# Binder design against a SiaC family regulatory phosphoprotein domain from Bacteroidota

Target, a SiaC family regulatory phosphoprotein domain-containing protein: MNSIFLKGTSQYPDITLDKATGRFEFSGNSIPEDAKEFFSPLFEWLDEYIANPNQETVVYFKMSYYNTPSSKMFFHIFKKLELLKQKGNVVRVKWTYTEEDMDMRDAGHDFAENTTVPVELIVIPEED

Starting design, a 70-residue minibinder: RDEARRFIFIFARQLARETGRSLRAVRRFAEQAAERFAERHGDGDDDDFDYLDDAFDEVADEVDREFLDR

Computed backbone of the complex, before any changes:
């Protein structure tokens, strides 16, 4: 299956979905004008992946900011990862937040508490 | 258990942040609104974007009405 590599902007996230290398990553900002339209191809990709997945799947969320419609899209991604885990695959999420971003930390905890997929929260120091 | 409730619980934080309202109040109200929505429409499939999107819109509208007092 083909890989997805989307270069982010100030409003759209950087996205890597690559089965061959096992890289699954969302980063940057997500403030799409139409979140459902933007994420729909990614959901189709994930559905195809789940039909013939790798033995282990690790998904990275390294978001700087995202809006409420994007949060809805992330929930759907977590639901797909739960299905993958239910099929017996090893599935983990790594959720990154900067030390000063308590809202991003708390959001990661909310997802972790509302999914069966293991979520590891990773703090990154703010060094500027 | 209820996928709509789980969904609303997760993004209520973002909704409270964007509206400037109390997270605890928004989350409590949103959970009750999601429960009412599920009772009226039944449980949808987990992968039904339209069902969850409708649930979100209904709950967000109820939150806006409840917390419009300034």
């Amino acid at each position: 299956m083909n890989s997805i590599f989307l270069k982010g902007t100030s409003q759209y996230p950087d996205i890597t979905l690559d089965k061959a290398t096992g890289r699954f990553e969302f980063s940057g900002n997500s403030i799409p004008e139409d979140a459902k339209e933007f994420f729909s191809p990614l959901f189709e990709w994930l559905d195809e992946y789940i039909a013939n997945p790798n033995q282990e799947t690790v998904v990275y969320f390294k978001m700087s900011y995202y809006n409420t419609p994007s949060s809805k899209m992330f929930f759907h991604i977590f639901k797909k990862l739960e299905l993958l885990k239910q099929k017996g695959n090893v599935v983990r999420v790594k959720w990154t937040y900067t030390e000063e971003d308590m809202d991003m930390r708390d959001a990661g905890h909310d997802f972790a508490e509302n999914t069966t997929v293991p979520v590891e929260l990773i703090v990154i120091p703010e060094e500027d | 258990r209820d996928e709509a409730r789980r969904f609303i619980f997760i993004f209520a934080r973002q909704l409270a942040r964007e509206t400037g309202r109390s997270l605890r109040a928004v989350r409590r109200f949103a959970e009750q609104a999601a429960e009412r929505f599920a009772e009226r429409h039944g449980d949808g499939d987990d992968d039904d974007f339209d069902y969850l999107d409708d649930a979100f819109d209904e709950v967000a509208d109820e939150v806006d009405r409840e917390f419009l007092d300034r």

All structures and outcomes here are computed, not measured: each effect comes from comparing the interface scores that a structure prediction model gives.

## The start of helix 1, near K72, F75 and K79

The first candidate carries the double replacement E3A/F7M in the binder's helix 1, and its modelled interface improves on that of the starting design. E3 forms a salt bridge with target K79, which A3 gives up for a contact with target F75. M7 keeps the contacts F7 has with target K72 and F75. Binder F49, in helix 3, also gains a contact with target K80. Because the two replacements arrive together, neither can be credited alone. Both are carried forward, and this design becomes the incumbent.

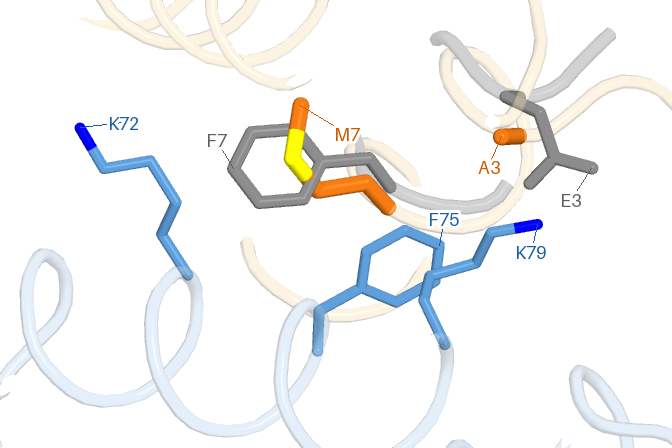
E3A/F7M beside target residues K72, F75 and K79, with the old side chains gray, the new ones orange and the target's residues blue. Here and below, any dashes link polar atoms that lie close in one sampled model; the text goes by what most predictions agree on, which may be fewer bonds.

## The acidic patch: D103, D106 and D110

R27K, in helix 2 of the binder, is next, and by the score it is far inferior to the incumbent. R27 makes a salt bridge with target D110. With K27 the model no longer settles on a reliable placement of the binder, so there are no new contacts to compare. Lysine keeps the positive charge, so charge alone does not account for the loss, and the contacts leave it unexplained. R27 stays.

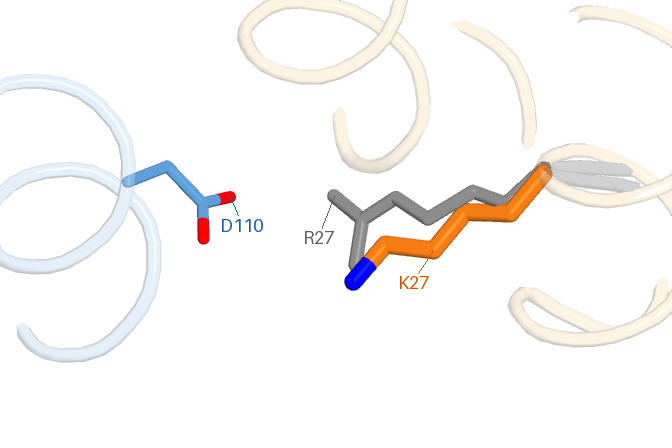
R27K beside target residue D110.

At R13 in helix 1, the replacement R13Y makes the modelled interface deteriorate sharply. R13 lies against target D106 and A107 and forms salt bridges with D106 and D110. The model finds no dependable pose for the Y13 version. A likely reason is that tyrosine brings no positive charge to a cluster of aspartates. The incumbent keeps R13.

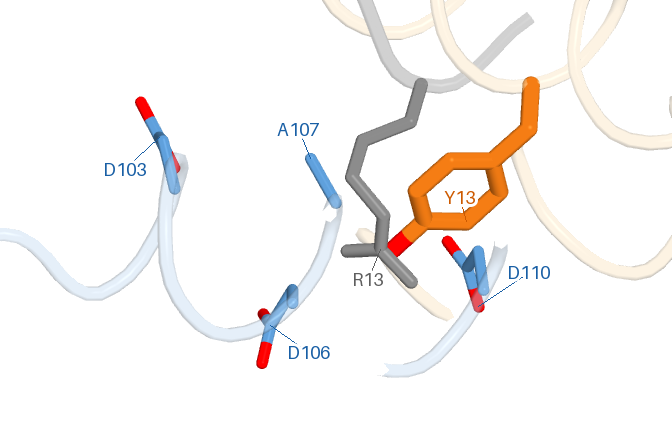
R13Y beside target residues D103, D106, A107 and D110.

R17K, one turn further along helix 1, leaves the score about where it was. R17 touches target Y65 and D103 and has a salt bridge with D103. K17 loses the Y65 contact but retains both the contact and the salt bridge with D103. The preserved positive charge probably explains why so little changes. With no gain to carry forward, R17 remains in the incumbent.

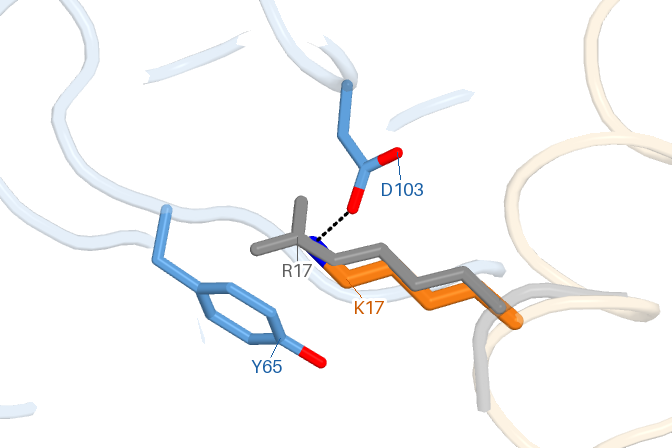
R17K beside target residues Y65 and D103.

## From F75 to the K79 edge

The next candidate has I10F, in the middle of helix 1, and is far inferior to the incumbent by the score. I10 sits against target F75, D110, F111 and N114, a mostly hydrophobic contact with a polar rim. F10 leaves the model without a trustworthy pose. Phenylalanine is also hydrophobic but larger, so a poor fit in a crowded spot is a reasonable inference, though no modelled contacts exist to confirm it. I10 is kept.

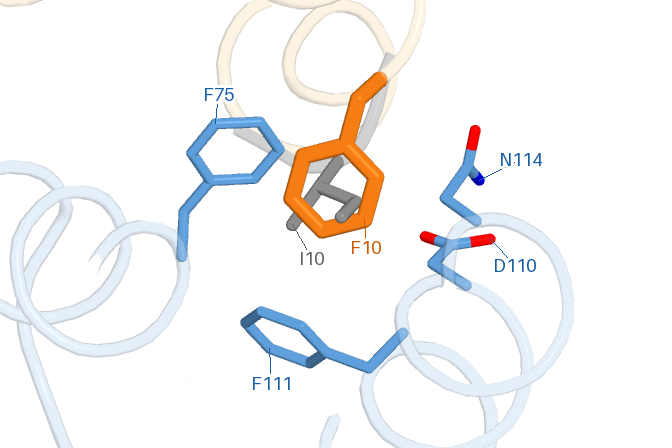
I10F beside target residues F75, D110, F111 and N114.

F49N, in helix 3, is on a par with the incumbent. F49 rests against target H76 and K80. N49 stays in contact with H76, loses K80 and forms a hydrogen bond with target K79, while binder L52 gains a contact with K79. The polar side chain thus finds a partner, but the exchange brings no net benefit in the prediction. F49 stays for now.

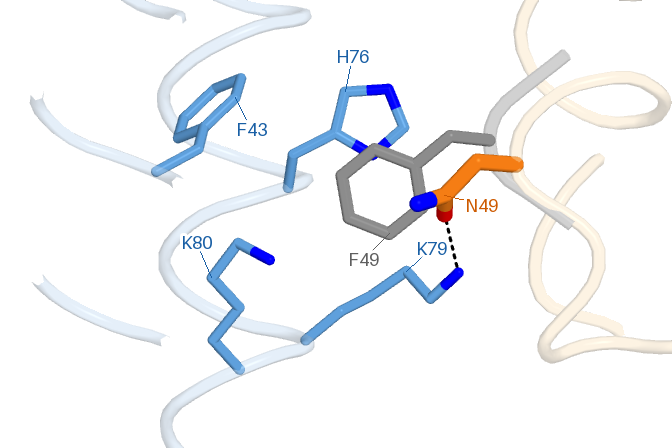
F49N beside target residues F43, H76, K79 and K80.

R1A, in the loop that opens the binder chain, also leaves the modelled interface essentially unchanged. Neither R1 nor A1 has a lasting contact with the target, which fits the flat result. The A3 contact with target F75 disappears in this model, yet the score hardly responds. R1 is retained.

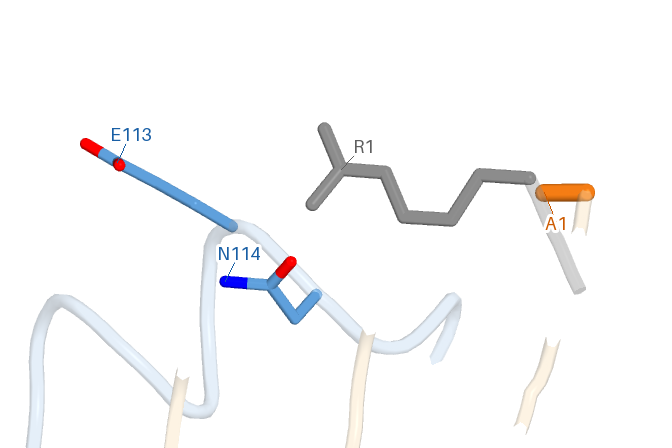
R1A, drawn with target residues E113 and N114.

## T68 and the K79 edge

With E18I, near the end of helix 1, the modelled interface deteriorates sharply. E18 touches target T68 and makes hydrogen bonds both to its side chain and to its backbone. The model cannot place the I18 version with any confidence. Isoleucine cannot form those side-chain hydrogen bonds, and this loss of polar pairing probably contributes. E18 stays in the incumbent.

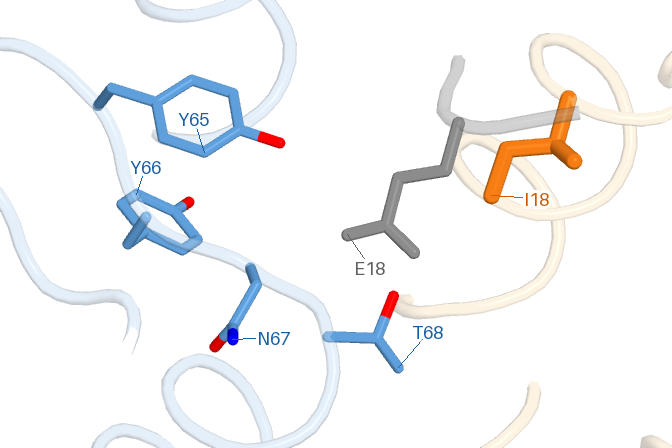
E18I beside target residues Y65, Y66, N67 and T68.

Position 49 returns with F49D, and this candidate is superior to the incumbent by the score. D49 keeps the contact with target H76, gives up K80 and forms a salt bridge with target K79. Binder L52 again gains a contact with K79, and binder R6 no longer has its like charge close to that lysine. N49 also reaches H76 and K79 but has no charge, so the negative charge of aspartate is the likeliest source of the advantage. F49D is carried forward into a new incumbent.

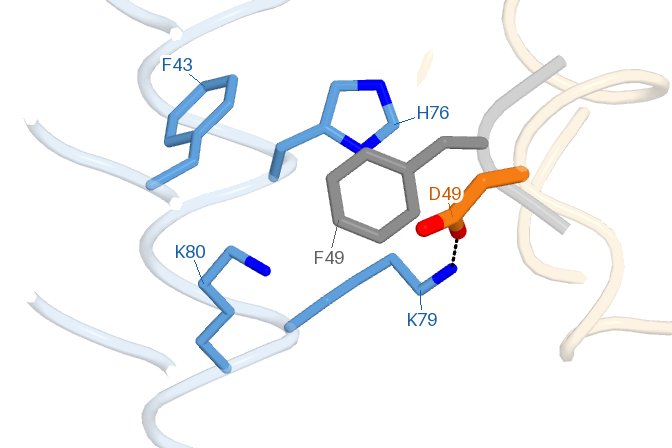
F49D beside target residues F43, H76, K79 and K80.

E18D is the second replacement at position 18, and it neither helps nor harms to any clear degree. In the incumbent, E18 touches target N67 and hydrogen-bonds to both the side chain and the backbone of T68. The shorter D18 keeps only the hydrogen bond to the T68 side chain. Around it, Q14 loses its hydrogen bond to the backbone of target Y66, and R17 gains one there while losing its contact and salt bridge with D103. Aspartate remains acidic and polar, which may be why it is tolerated where isoleucine is not. E18 is kept.

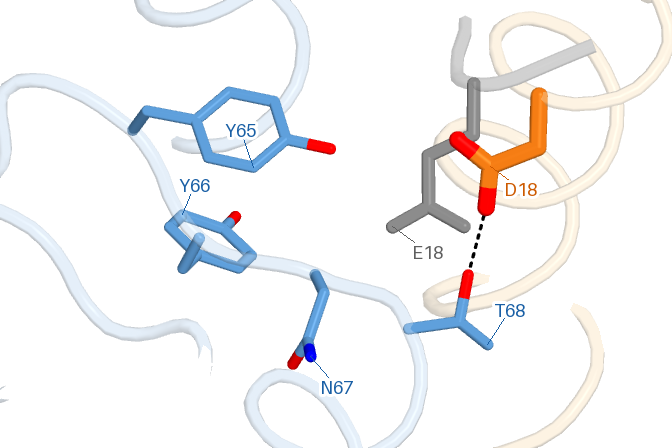
E18D beside target residues Y65, Y66, N67 and T68.

## Along helix 1, from F75 to T68

R6K, near the start of helix 1, makes the modelled interface deteriorate. R6 lies against target F75 and N114, forms a salt bridge with target E82 and hydrogen-bonds to the backbone of N114. K6 keeps the contacts with F75 and N114 but neither of the two polar interactions, and R17 loses its contact with Y65. The missing polar pairing is a plausible cause, since lysine has the charge but does not use it here. The incumbent retains R6.

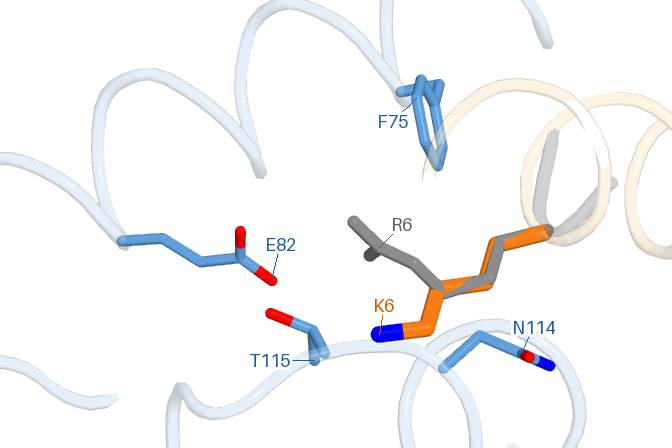
R6K beside target residues F75, E82, N114 and T115.

F11M, also in helix 1, gives a modelled interface that improves on the incumbent's. F11 touches target T68, and so does M11, with no other listed contact changing. The contacts therefore do not explain the gain. What can be said is that a flexible hydrophobic side chain replaces an aromatic one without losing its neighbour. F11M is carried forward, and the incumbent now has M11.

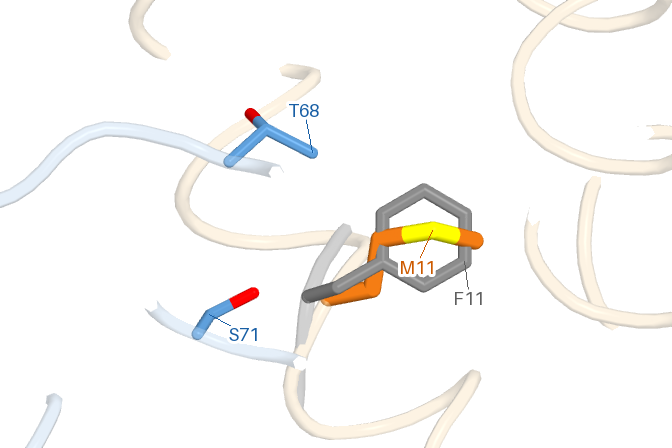
F11M beside target residues T68 and S71.

R6L brings a second change at position 6 and is far inferior by the score. L6 keeps a contact with target N114 but loses the one with F75, the salt bridge with E82 and the hydrogen bond to the N114 backbone. Elsewhere, E18 gains a contact with N67, while A3 loses F75, I10 loses N114 and the backbone of binder D46 loses its hydrogen bond to K79. Leucine has neither charge nor hydrogen-bonding ability in its side chain, which fits a larger penalty than lysine's. R6 stays.

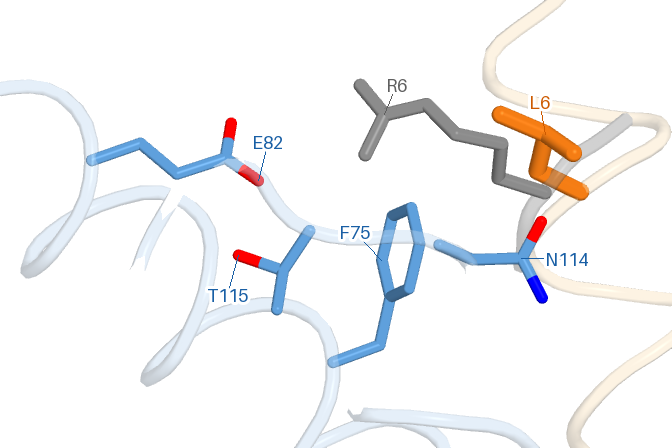
R6L beside target residues F75, E82, N114 and T115.

With F9V, the modelled interface deteriorates. F9 rests against target D110, whereas V9 has only marginal contact with D110 and N114. Binder F56 gains a contact with target P69, but A3 loses F75, M7 loses K72 and I10 loses N114. Valine is much smaller than phenylalanine, so the likely problem is that it fills too little space. F9 is kept.

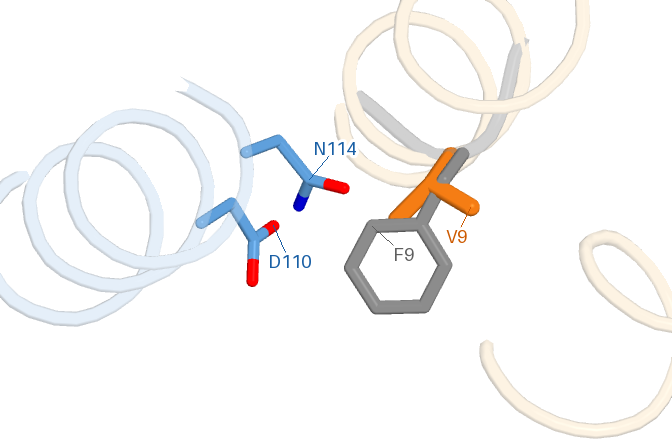
F9V beside target residues D110 and N114.

M11N revisits position 11 and is far inferior to the incumbent. M11 touches T68. N11 swaps that for contacts with target S71 and K72, plus hydrogen bonds to S71 and to the backbone of K72. Binder D50 also gains a salt bridge with target K36, while A3 loses F75 and F9 loses D110. The new polar contacts do not rescue the score, which suggests that this position needs a hydrophobic side chain. M11 remains.

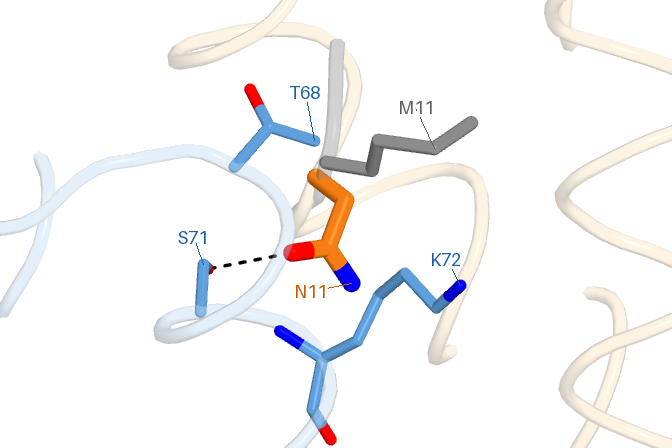
M11N beside target residues T68, S71 and K72.

Q14A, one turn further along the helix, yields a candidate superior to the incumbent. Q14 touches target Y66 and T68 and hydrogen-bonds to the backbone of Y66. A14 keeps only the T68 contact. Its neighbours shift: R17 now hydrogen-bonds to the Y66 backbone but loses its packing against D103, E18 gains N67, R13 exchanges its salt bridge with D106 for one with D103, and I10 loses N114. One possible reading is that the small alanine leaves the Y66 backbone to R17. Q14A is carried forward.

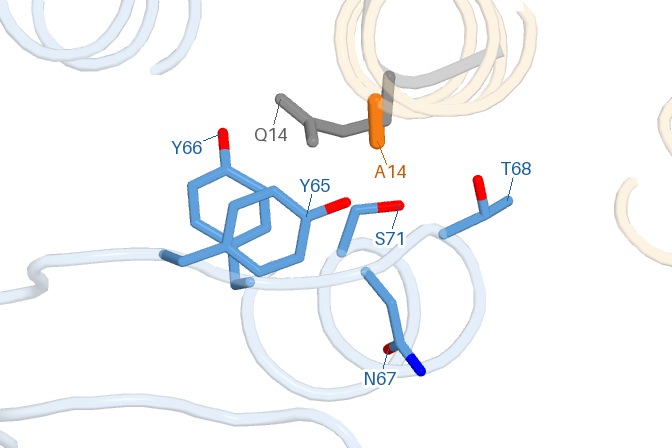
Q14A beside target residues Y65, Y66, N67, T68 and S71.

## The final interface

The overall best design is this last incumbent, with E3A/F7M/F49D/F11M/Q14A relative to the start. By the score it is far superior to the starting design, and its pose is predicted with confidence.

Final design: RDAARRMIFIMARALARETGRSLRAVRRFAEQAAERFAERHGDGDDDDDDYLDDAFDEVADEVDREFLDR

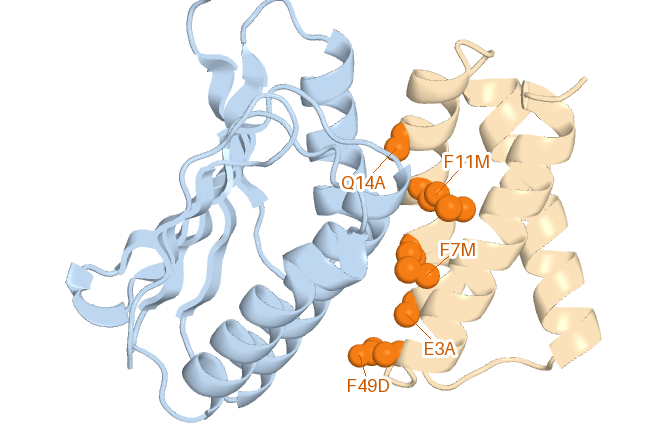
The whole final complex, with the target pale blue, the binder pale orange and the side chains that differ from the start shown as orange spheres.

## What this target wants from a binder

The predictions favor a helix 1 that combines positive charge, hydrophobic contact and one acidic anchor. Facing target D103, D106 and D110, arginine is favored at positions 13 and 27. Lysine fails at 27, but at 17 it does as well as arginine. At position 6, arginine serves best, pairing with E82 and the N114 backbone beside F75; lysine is worse and leucine much worse.

Between these charges, position 10 favors isoleucine over phenylalanine, and position 9 favors phenylalanine over valine. Position 11 needs a hydrophobic side chain, with methionine ahead of phenylalanine and asparagine a poor choice. Near T68, position 18 should stay acidic, as glutamate or aspartate, while alanine is preferred to glutamine at position 14.

In helix 3, aspartate at position 49 is favored beside H76 and K79, although its salt bridge with K79 is absent from the final model. The benefit of A3 and M7 is known only for the pair. L52, D53, F56 and D57 also touch the target in the final model, but no replacement tests them.

The main things to avoid are removing charge at positions 6 and 13, putting a greasy side chain at 18 or a polar one at 11, and assuming that an added hydrogen bond must improve the predicted interface.